Biochemist: The target is a CheW-like domain-containing protein from an unclassified Alkalinema.

Target sequence: MNRSSLLTASITRTPITLDVGYLRVTLPHQIQAVLPMSSVQEVIAHPIHHITAIPNMPVSVLGLMNRRSQLLWLVDLANLLGIGGLELNSQTQSIVILKHNSLLVGCAVSAVEGMVQLTPDEFQAVPNHVPSSLLPYLRGCVVREENLLLILNPNAILQSPVLQL

Starting binder: MKLVKKVEVDNLDEDDDVEELRESAERAARIILRWAILSGIKNLRVKIEIDDGKLTIRIYEEEEQ

Predicted starting complex, target first:
């Protein structure tokens, strides 16, 4: 079963409340993206010095942190998506913790902008000019208030070959 | 045996479940080893210790004969 079949079924079977809240984030190069709140366990600011880099890991992997009895991998989401990495120049980092089954992954982002509600009739196919590195991680896109918002696929992020899930 | 890397996670909560932490540390260690092996480092061994509010993953390289 693909992601679009599941999304369509959810829209059909659940009322206006599955006009689902999405978490809006900013990535480098002023790229705007959204993540479905159903896959967001938590949003935190985490001290950078509590992230331990591990040798021989891809550049997208920032390291490990402990959260609620779980060791979480922290990834630079923009590096994972192939659009260039974050500038890690503050004491804390905005991290979105994604959940799939029992697996948690922390995704570092430039900023967390808040929640938006998106309706299914706003969803569009990803434009052809979007870099090919992004395509495996996108469900689609939406234009909101003259901004292109990339709809990220949390399961693709969690199952990235970088993390060998 | 030669210590190659020590990973220390020192923000453990007193209420953290030690068994859950160990299980997640074992999962993390498998990923670390996979990438180390792919990078050409061989004969690696991992030890995981949880003590005094700290979780430590030690990765050792065994000397080849």
């Amino acid at each position: 079963m693909n992601r679009s079949s599941l999304l369509t079924a959810s829209i059909t079977r659940t009322p206006i409340t599955l006009d689902v809240g999405y978490l809006r984030v900013t990535l480098p190069h002023q790229i705007q993206a959204v993540l479905p709140m159903s896959s967001v366990q938590e949003v935190i600011a985490h001290p950078i010095h509590h992230i331990t880099a591990i040798p021989n890991m891809p550049v997208s992997v920032l390291g490990l942190m402990n959260r609620r009895s779980q060791l979480l991998w922290l990834v630079d989401l923009a590096n994972l998506l192939g659009i260039g990495g974050l500038e890690l120049n503050s004491q804390t980092q905005s991290i979105v913790i994604l959940k799939h089954n029992s697996l948690l992954v922390g995704c570092a982002v430039s900023a967390v902008e808040g929640m938006v509600q998106l309706t299914p009739d706003e969803f569009q196919a990803v434009p052809n000019h979007v870099p090919s590195s992004l395509l495996p991680y996108l469900r689609g896109c939406v234009v909101r208030e003259e901004n292109l918002l990339l709809i990220l696929n949390p399961n693709a992020i969690l199952q990235s070959p970088v993390l060998q899930l | 045996m030669k210590l190659v890397k020590k990973v220390e996670v020192d923000n453990l909560d007193e209420d953290d479940d030690v068994e859950e932490l160990r299980e997640s540390a074992e999962r993390a260690a498998r990923i670390i080893l996979r990438w180390a092996i792919l990078s050409g480092i061989k004969n690696l061994r991992v030890k995981i210790e949880i003590d005094d509010g700290k979780l430590t993953i030690r990765i050792y390289e065994e000397e080849e004969q």

Structural biologist: Every structure and outcome here is predicted, and nothing rests on measured binding.

Biochemist: The first design makes Asn11His and Trp35Tyr in the binder. Asn11's backbone hydrogen-bonds to target Asn66, while Trp35 lies against target Met57, Pro58 and Val162. What happens?

Structural biologist: Predicted binding is stronger, and both substitutions are kept. His11 hydrogen-bonds to target His50, a plausible gain, while Tyr35 retains the Met57 and Pro58 contacts and tryptophan's hydrogen bond to the Val162 backbone. Either could be responsible.

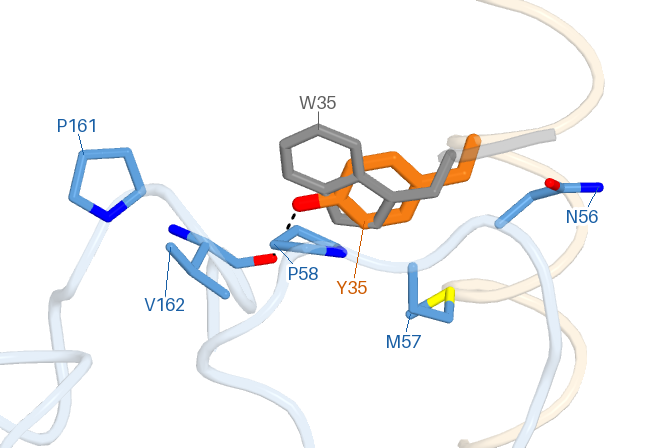
Trp35Tyr near target Met57, Pro58 and Val162, with the old side chain gray, the new orange and target residues blue. Only one of the repeated predictions is pictured each time, with dashes for its possible hydrogen bonds; some don't hold up in repeat predictions, and the text doesn't count them.

Biochemist: What about Leu12Tyr, beside target Asn66, with Tyr35Leu at the Met57 patch?

Structural biologist: The modelled interaction gets weaker than in the best design so far. Tyr12 only grazes Asn66, and Leu35 reaches target Gln164 but loses Pro58 and the Val162 bond, probably missing the ring and its donor.

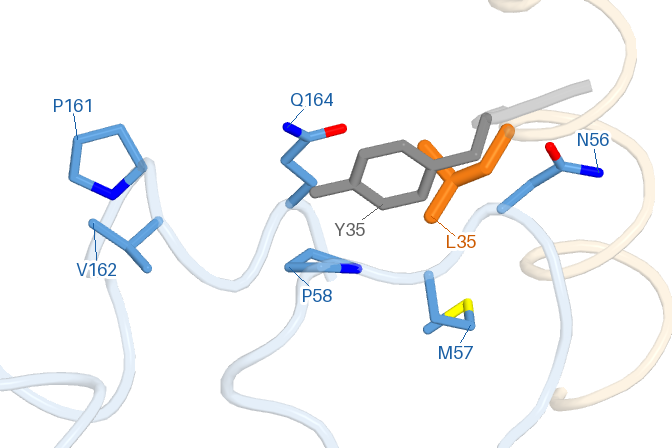
Tyr35Leu near target Met57, Pro58 and Val162.

Biochemist: Binder Glu20 touches target Ser69, and Ile32 touches target Ile54 and Trp73. How do Glu20Gln and Ile32Tyr fare?

Structural biologist: The pair is expected to hurt. Gln20 keeps Ser69, but Tyr32 trades Trp73 for target Met57, so the ring may fit this hydrophobic patch poorly.

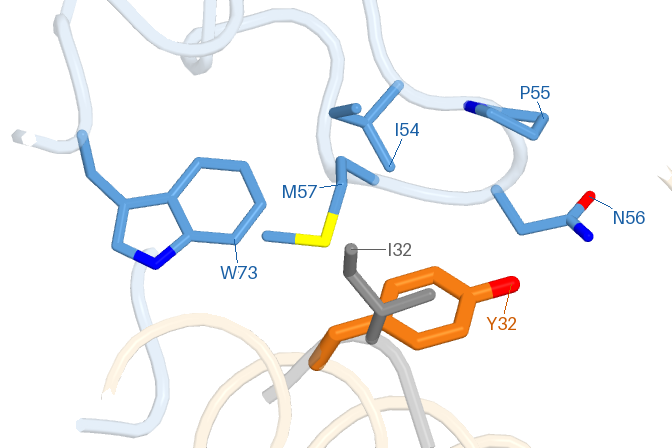
Ile32Tyr near target Ile54, Met57 and Trp73.

Biochemist: And Asp16Asn with Leu21Phe? Both old residues hydrogen-bond to target Ser69, Leu21 backbone to backbone, and Asp16 also bonds to target Asn66.

Structural biologist: Predicted binding is much weaker. Asn16 loses Asn66, while Phe21 spreads onto target Gln70 and Leu71 and gives up the backbone bond. Its bulk may displace the binder, whose His11 also leaves target His50.

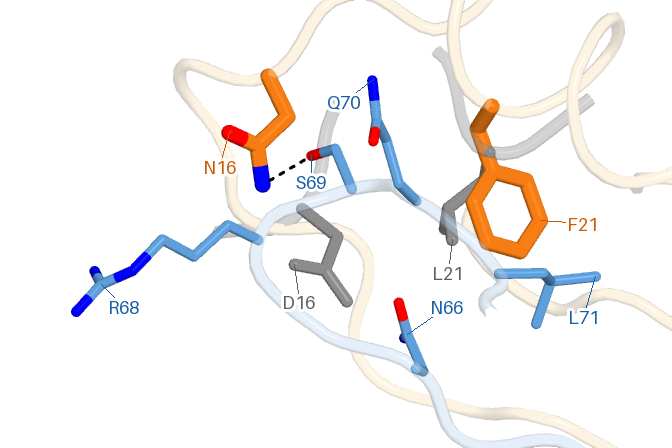
Leu21Phe and Asp16Asn near target Asn66, Ser69 and Leu71.

Biochemist: Binder Lys5 hydrogen-bonds to target Pro55's backbone, and binder Leu55 touches target Leu71. What do Lys5Tyr and Leu55Met do?

Structural biologist: Predicted binding is about the same, so neither is kept. Tyr5 rests on Pro55 and bonds to target Asn56, perhaps an even trade, and Met55 still meets Leu71.

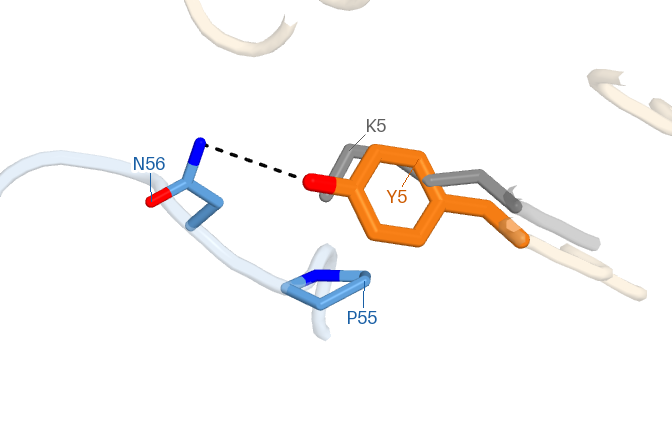
Lys5Tyr near target Pro55 and Asn56.

Biochemist: Next come Glu20Asp, against target Ser69, and Arg34Lys, against target Gln164.

Structural biologist: The modelled interaction gets stronger, making this the best design so far. Asp20 stays on Ser69. Lys34 touches target Leu165 and hydrogen-bonds to the backbones of target Pro161 and Gln164. An amine suits exposed carbonyls, which may explain the gain, though Asp20 could contribute.

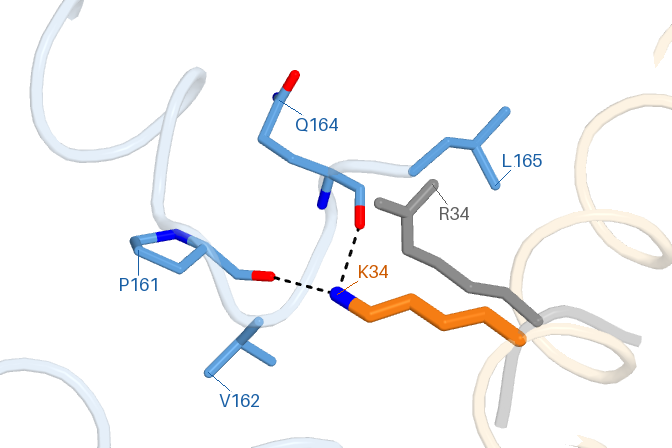
Arg34Lys near target Pro161, Gln164 and Leu165.

Biochemist: What of Arg30Ala and Ile31Leu? Both old residues touch target Leu165, and Ile31 also meets target Trp73 and Leu163.

Structural biologist: Little change in binding is expected, and the pair is set aside. Those contacts persist and Leu31 adds target Met57, suggesting that arginine's length and charge are dispensable here.

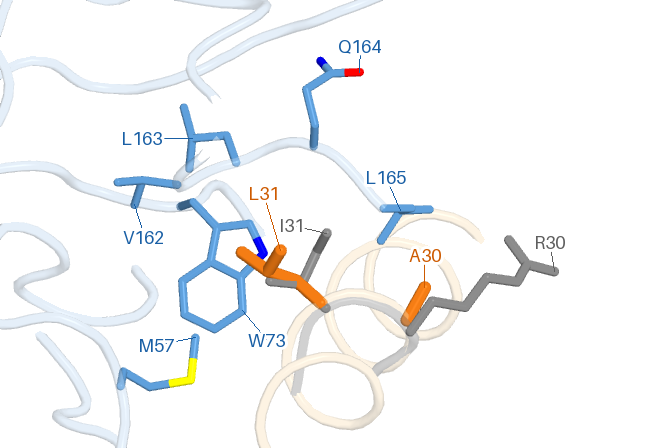
Ile31Leu and Arg30Ala near target Met57, Trp73 and Leu165.

Biochemist: Suppose Leu21Phe comes with Lys34Val, where the old residues bond to the target backbone at Ser69 and at Pro161 and Gln164, respectively?

Structural biologist: That is expected to hurt greatly. All those bonds disappear, as valine has no side-chain donor and Phe21 again seems to crowd the Ser69 loop.

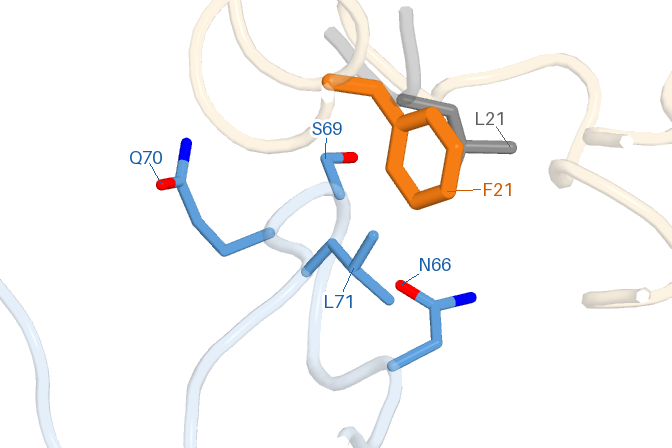
Leu21Phe near target Asn66, Ser69, Gln70 and Leu71.

Biochemist: Binder Ser24 touches target Gln70 and hydrogen-bonds to target Leu71's backbone. How about Ser24Thr, with Arg30Lys beside target Leu165?

Structural biologist: Predicted binding is weaker. Lys30 keeps its contact, but Thr24 loses Gln70 and the bond, and the binder shifts. There may be no room for threonine's methyl group.

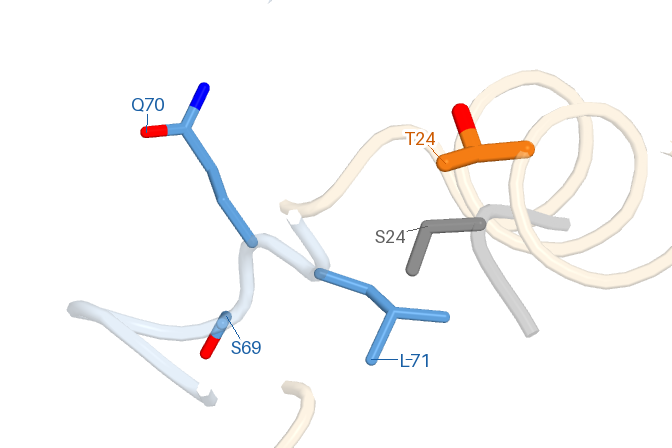
Ser24Thr near target Gln70 and Leu71.

Biochemist: Now Glu8Ala, Leu12Met and Asp20Glu. Glu8's backbone bonds to target Thr52, Leu12 touches target Asn66, and Asp20 touches target Ser69.

Structural biologist: The modelled interaction gets far weaker. Ala8 and Met12 make no lasting contact, and Glu20 just brushes Ser69. This edge seems to loosen, with no single substitution clearly responsible.

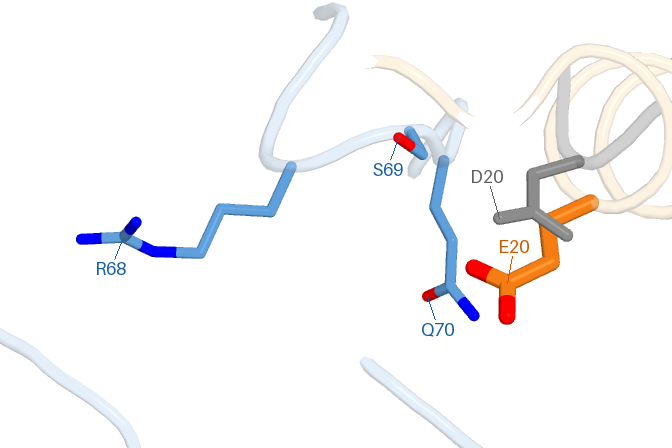
Asp20Glu near target Arg68, Ser69 and Gln70.

Biochemist: And Ser24Ala, Arg27Ala and Ala28Val? Ser24 bonds to target Leu71, Arg27 bonds to target Gln70, and Ala28 sits against target Leu64 and Trp73.

Structural biologist: Together they are expected to hurt badly. Ala24 and Ala27 lose contact, Val28 adds Leu71, and the binder moves. Lost hydrogen bonds and added bulk could both unseat the helix.

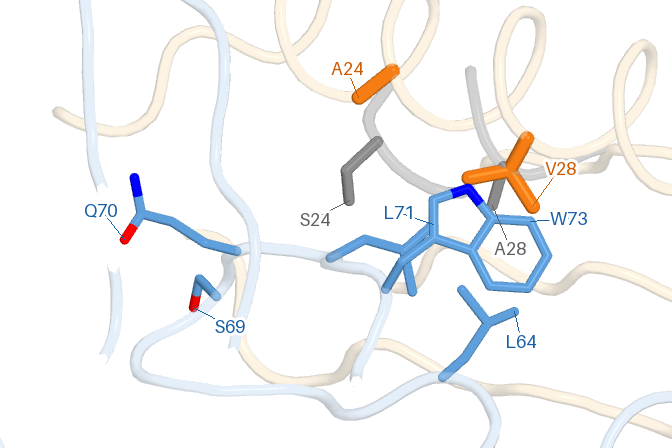
Ala28Val and Ser24Ala near target Leu64, Leu71 and Trp73.

Biochemist: What happens with Asp16Tyr and Leu21Asn, replacing two residues that hydrogen-bond to target Ser69?

Structural biologist: Predicted binding is weaker. Asn21 bonds to the Ser69 backbone, but Tyr16 merely leans on that residue, and the binder repositions. Losing aspartate's hydrogen bonds is a likely cost.

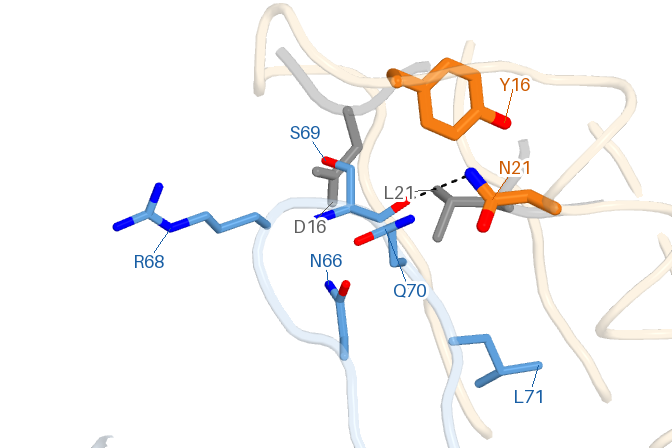
Leu21Asn and Asp16Tyr near target Asn66 and Ser69.

Biochemist: Take Lys5Gln, Ile31Leu and Ala36Leu. Lys5 bonds to target Pro55, Ile31 touches target Trp73, Leu163 and Leu165, and Ala36 has no stable partner.

Structural biologist: This set is expected to help, and all three carry forward. Gln5 rests on Pro55 without the bond, Leu31 adds target Met57, and Leu36 skims target Asn56. Ile31Leu made no difference alongside Arg30Ala, so the contacts leave this gain largely unexplained.

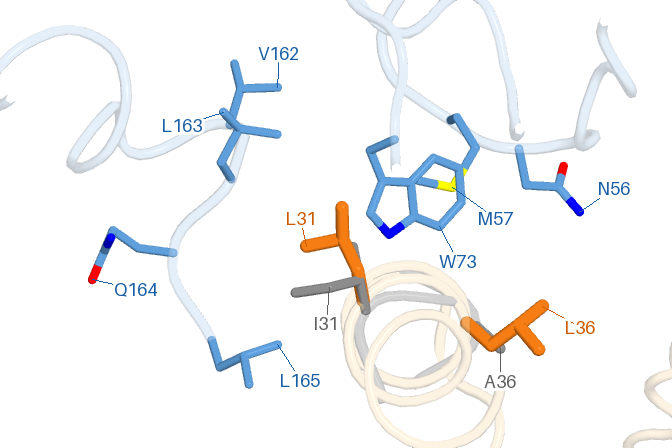
Ile31Leu and Ala36Leu near target Asn56, Met57 and Trp73.

Biochemist: What about Val7Tyr, Val9Arg and Lys34Leu? Val7 touches target Ile54, Val9 touches target Thr52 and Leu71, and Lys34 bonds to target Pro161 and Gln164.

Structural biologist: The modelled interaction gets much weaker. Tyr7 reaches more residues, but Arg9 abandons valine's partners and Leu34 loses both bonds. A long, charged side chain probably suits the Leu71 surface poorly.

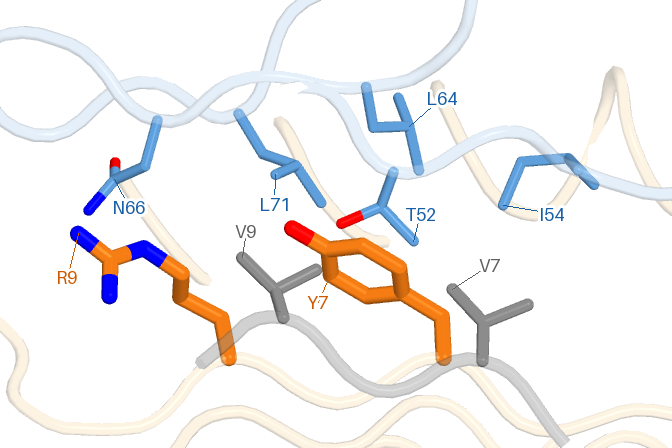
Val7Tyr and Val9Arg near target Thr52, Ile54 and Leu71.

Biochemist: And Val9Ala with Leu55Met, two strand positions touching target Leu71?

Structural biologist: Predicted binding is weaker. Met55 holds its contact, while Ala9 loses Leu71 and scarcely reaches target Thr52. Since Leu55Met seemed harmless earlier, the smaller residue 9 is the likelier cause.

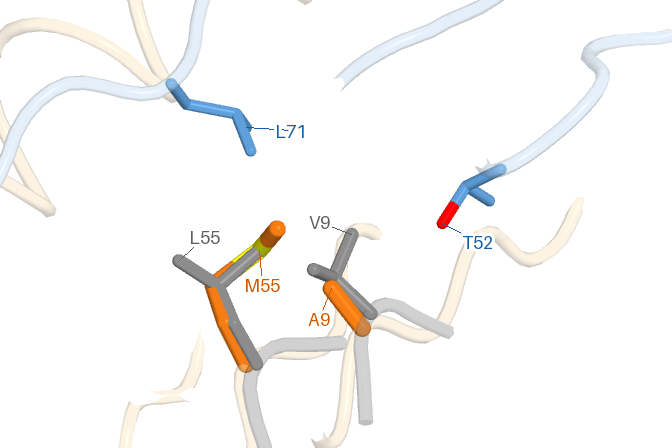
Val9Ala and Leu55Met near target Thr52 and Leu71.

Biochemist: How does Ser24Val, at the bond to target Leu71, fare with Arg30Ile, beside target Leu165?

Structural biologist: The pair is expected to hurt considerably. Ile30 keeps Leu165, and Val24 touches Leu71 without the hydrogen bond. Every replacement of Ser24 loses that bond, suggesting that both its small size and its hydroxyl matter.

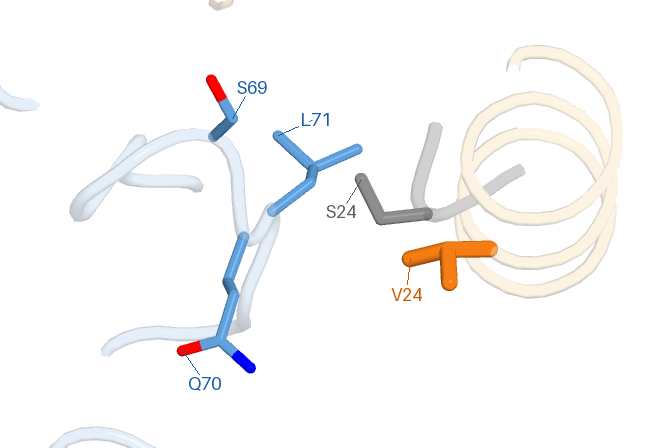
Ser24Val near target Gln70 and Leu71.

Biochemist: Consider Gln5Lys, His11Asn and Asp16Glu. Gln5 touches target Pro55, His11 bonds to target His50, and Asp16 bonds to target Asn66 and Ser69.

Structural biologist: The modelled interaction hardly changes, and none is kept. Lys5 regains the Pro55 backbone bond, Asn11 touches His50 without bonding, and Glu16 preserves aspartate's bonds. Gain and loss may cancel.

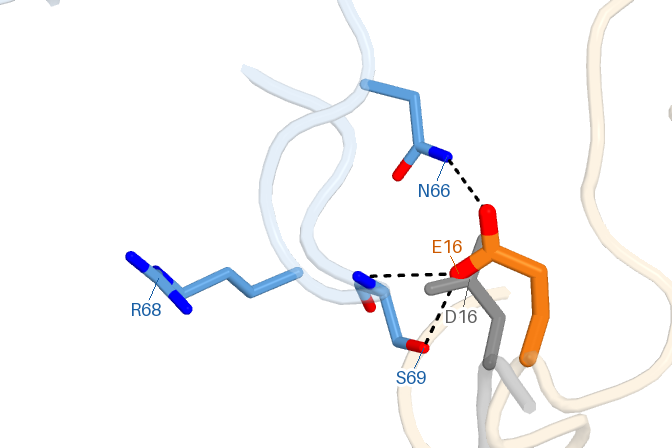
Asp16Glu near target Asn66 and Ser69.

Biochemist: What if His11Asn, at target His50, instead accompanies Asp16Asn, at target Asn66 and Ser69?

Structural biologist: Predicted binding stays about level, so the best design so far stands. Asn11 still touches His50, and Asn16 bonds to both its partners. Charge at 16 thus seems optional, which points to Phe21 in the earlier pairing with Asp16Asn.

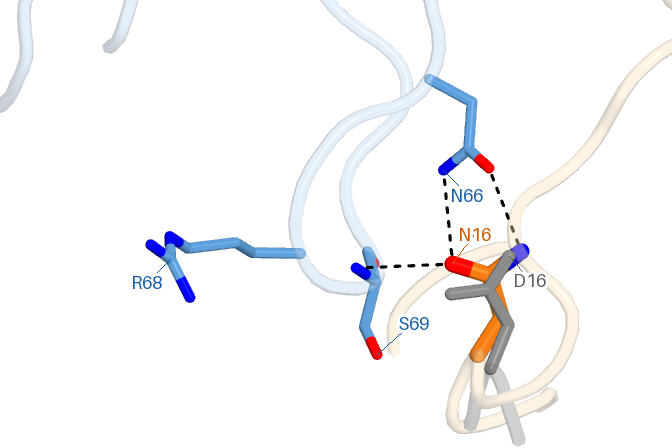
Asp16Asn near target Asn66 and Ser69.

Biochemist: And Arg27Ala with Ile32Lys? Arg27 bonds to target Gln70, and Ile32 lies on target Ile54 and Trp73.

Structural biologist: Binding is expected to be similar, and neither is adopted. Ala27 loses contact, while Lys32 runs along target Ile54 and Met57 and bonds to target Pro55's backbone, possibly compensating.

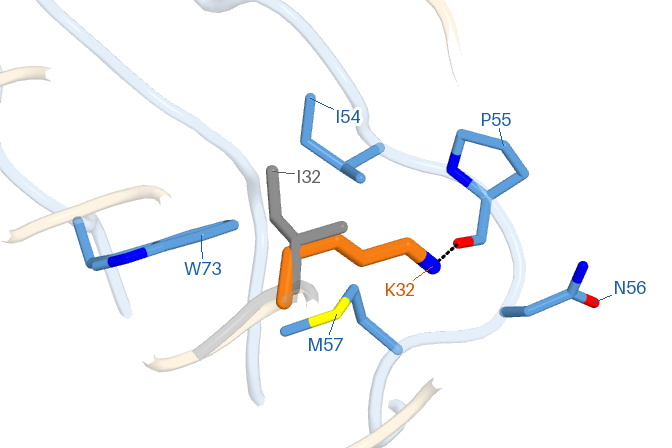
Ile32Lys near target Ile54, Pro55 and Met57.

Biochemist: Which design is best overall?

Structural biologist: The one carrying Lys5Gln, Asn11His, Glu20Asp, Ile31Leu, Arg34Lys, Trp35Tyr and Ala36Leu. Its predicted binding is far stronger than the starting binder's, and its interface is modelled with confidence.

Final binder: MKLVQKVEVDHLDEDDDVEDLRESAERAARLILKYLILSGIKNLRVKIEIDDGKLTIRIYEEEEQ

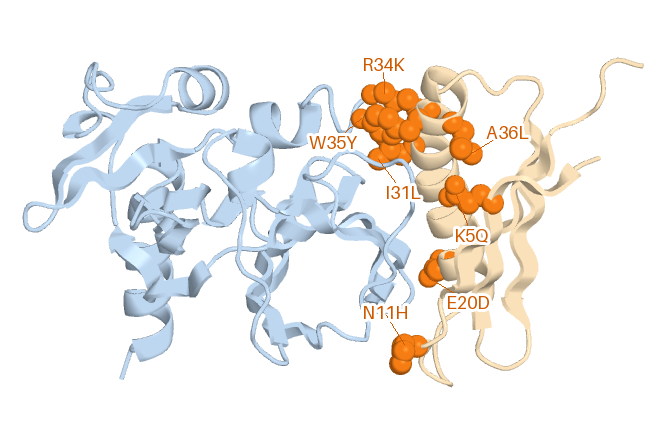
The final complex, with the target pale blue, the binder pale orange and side chains that differ from the start as orange spheres.

Biochemist: So what does this target want from a binder?

Structural biologist: The predictions favor a hydrophobic center bordered by hydrogen bonds, though substitutions come in groups and individual roles are inferred. Binder Val7, Val9, Ala28, Leu31, Ile32 and Leu55 cover target Ile54, Met57, Leu64, Leu71 and Trp73 with modest aliphatic side chains.

Around them, the models favor serine at binder position 24 for the target's Leu71 backbone, lysine at 34 for its Pro161 and Gln164 backbones, and an aromatic donor at 35 for its Pro58 and Val162. The target's Ser69 loop suits leucine at binder 21, probably aspartate at 20, and aspartate, glutamate or asparagine at 16. Binder positions 5, 11 and 30 look more permissive.

The predictions argue against aromatic rings at binder 16, 21 and 32, beta-branching at 24, alanine or arginine at 9, and purely aliphatic residues at 34 and 35. Touching more of the target, as Phe21 does, appears to be a poor trade for hydrogen bonds to its backbone.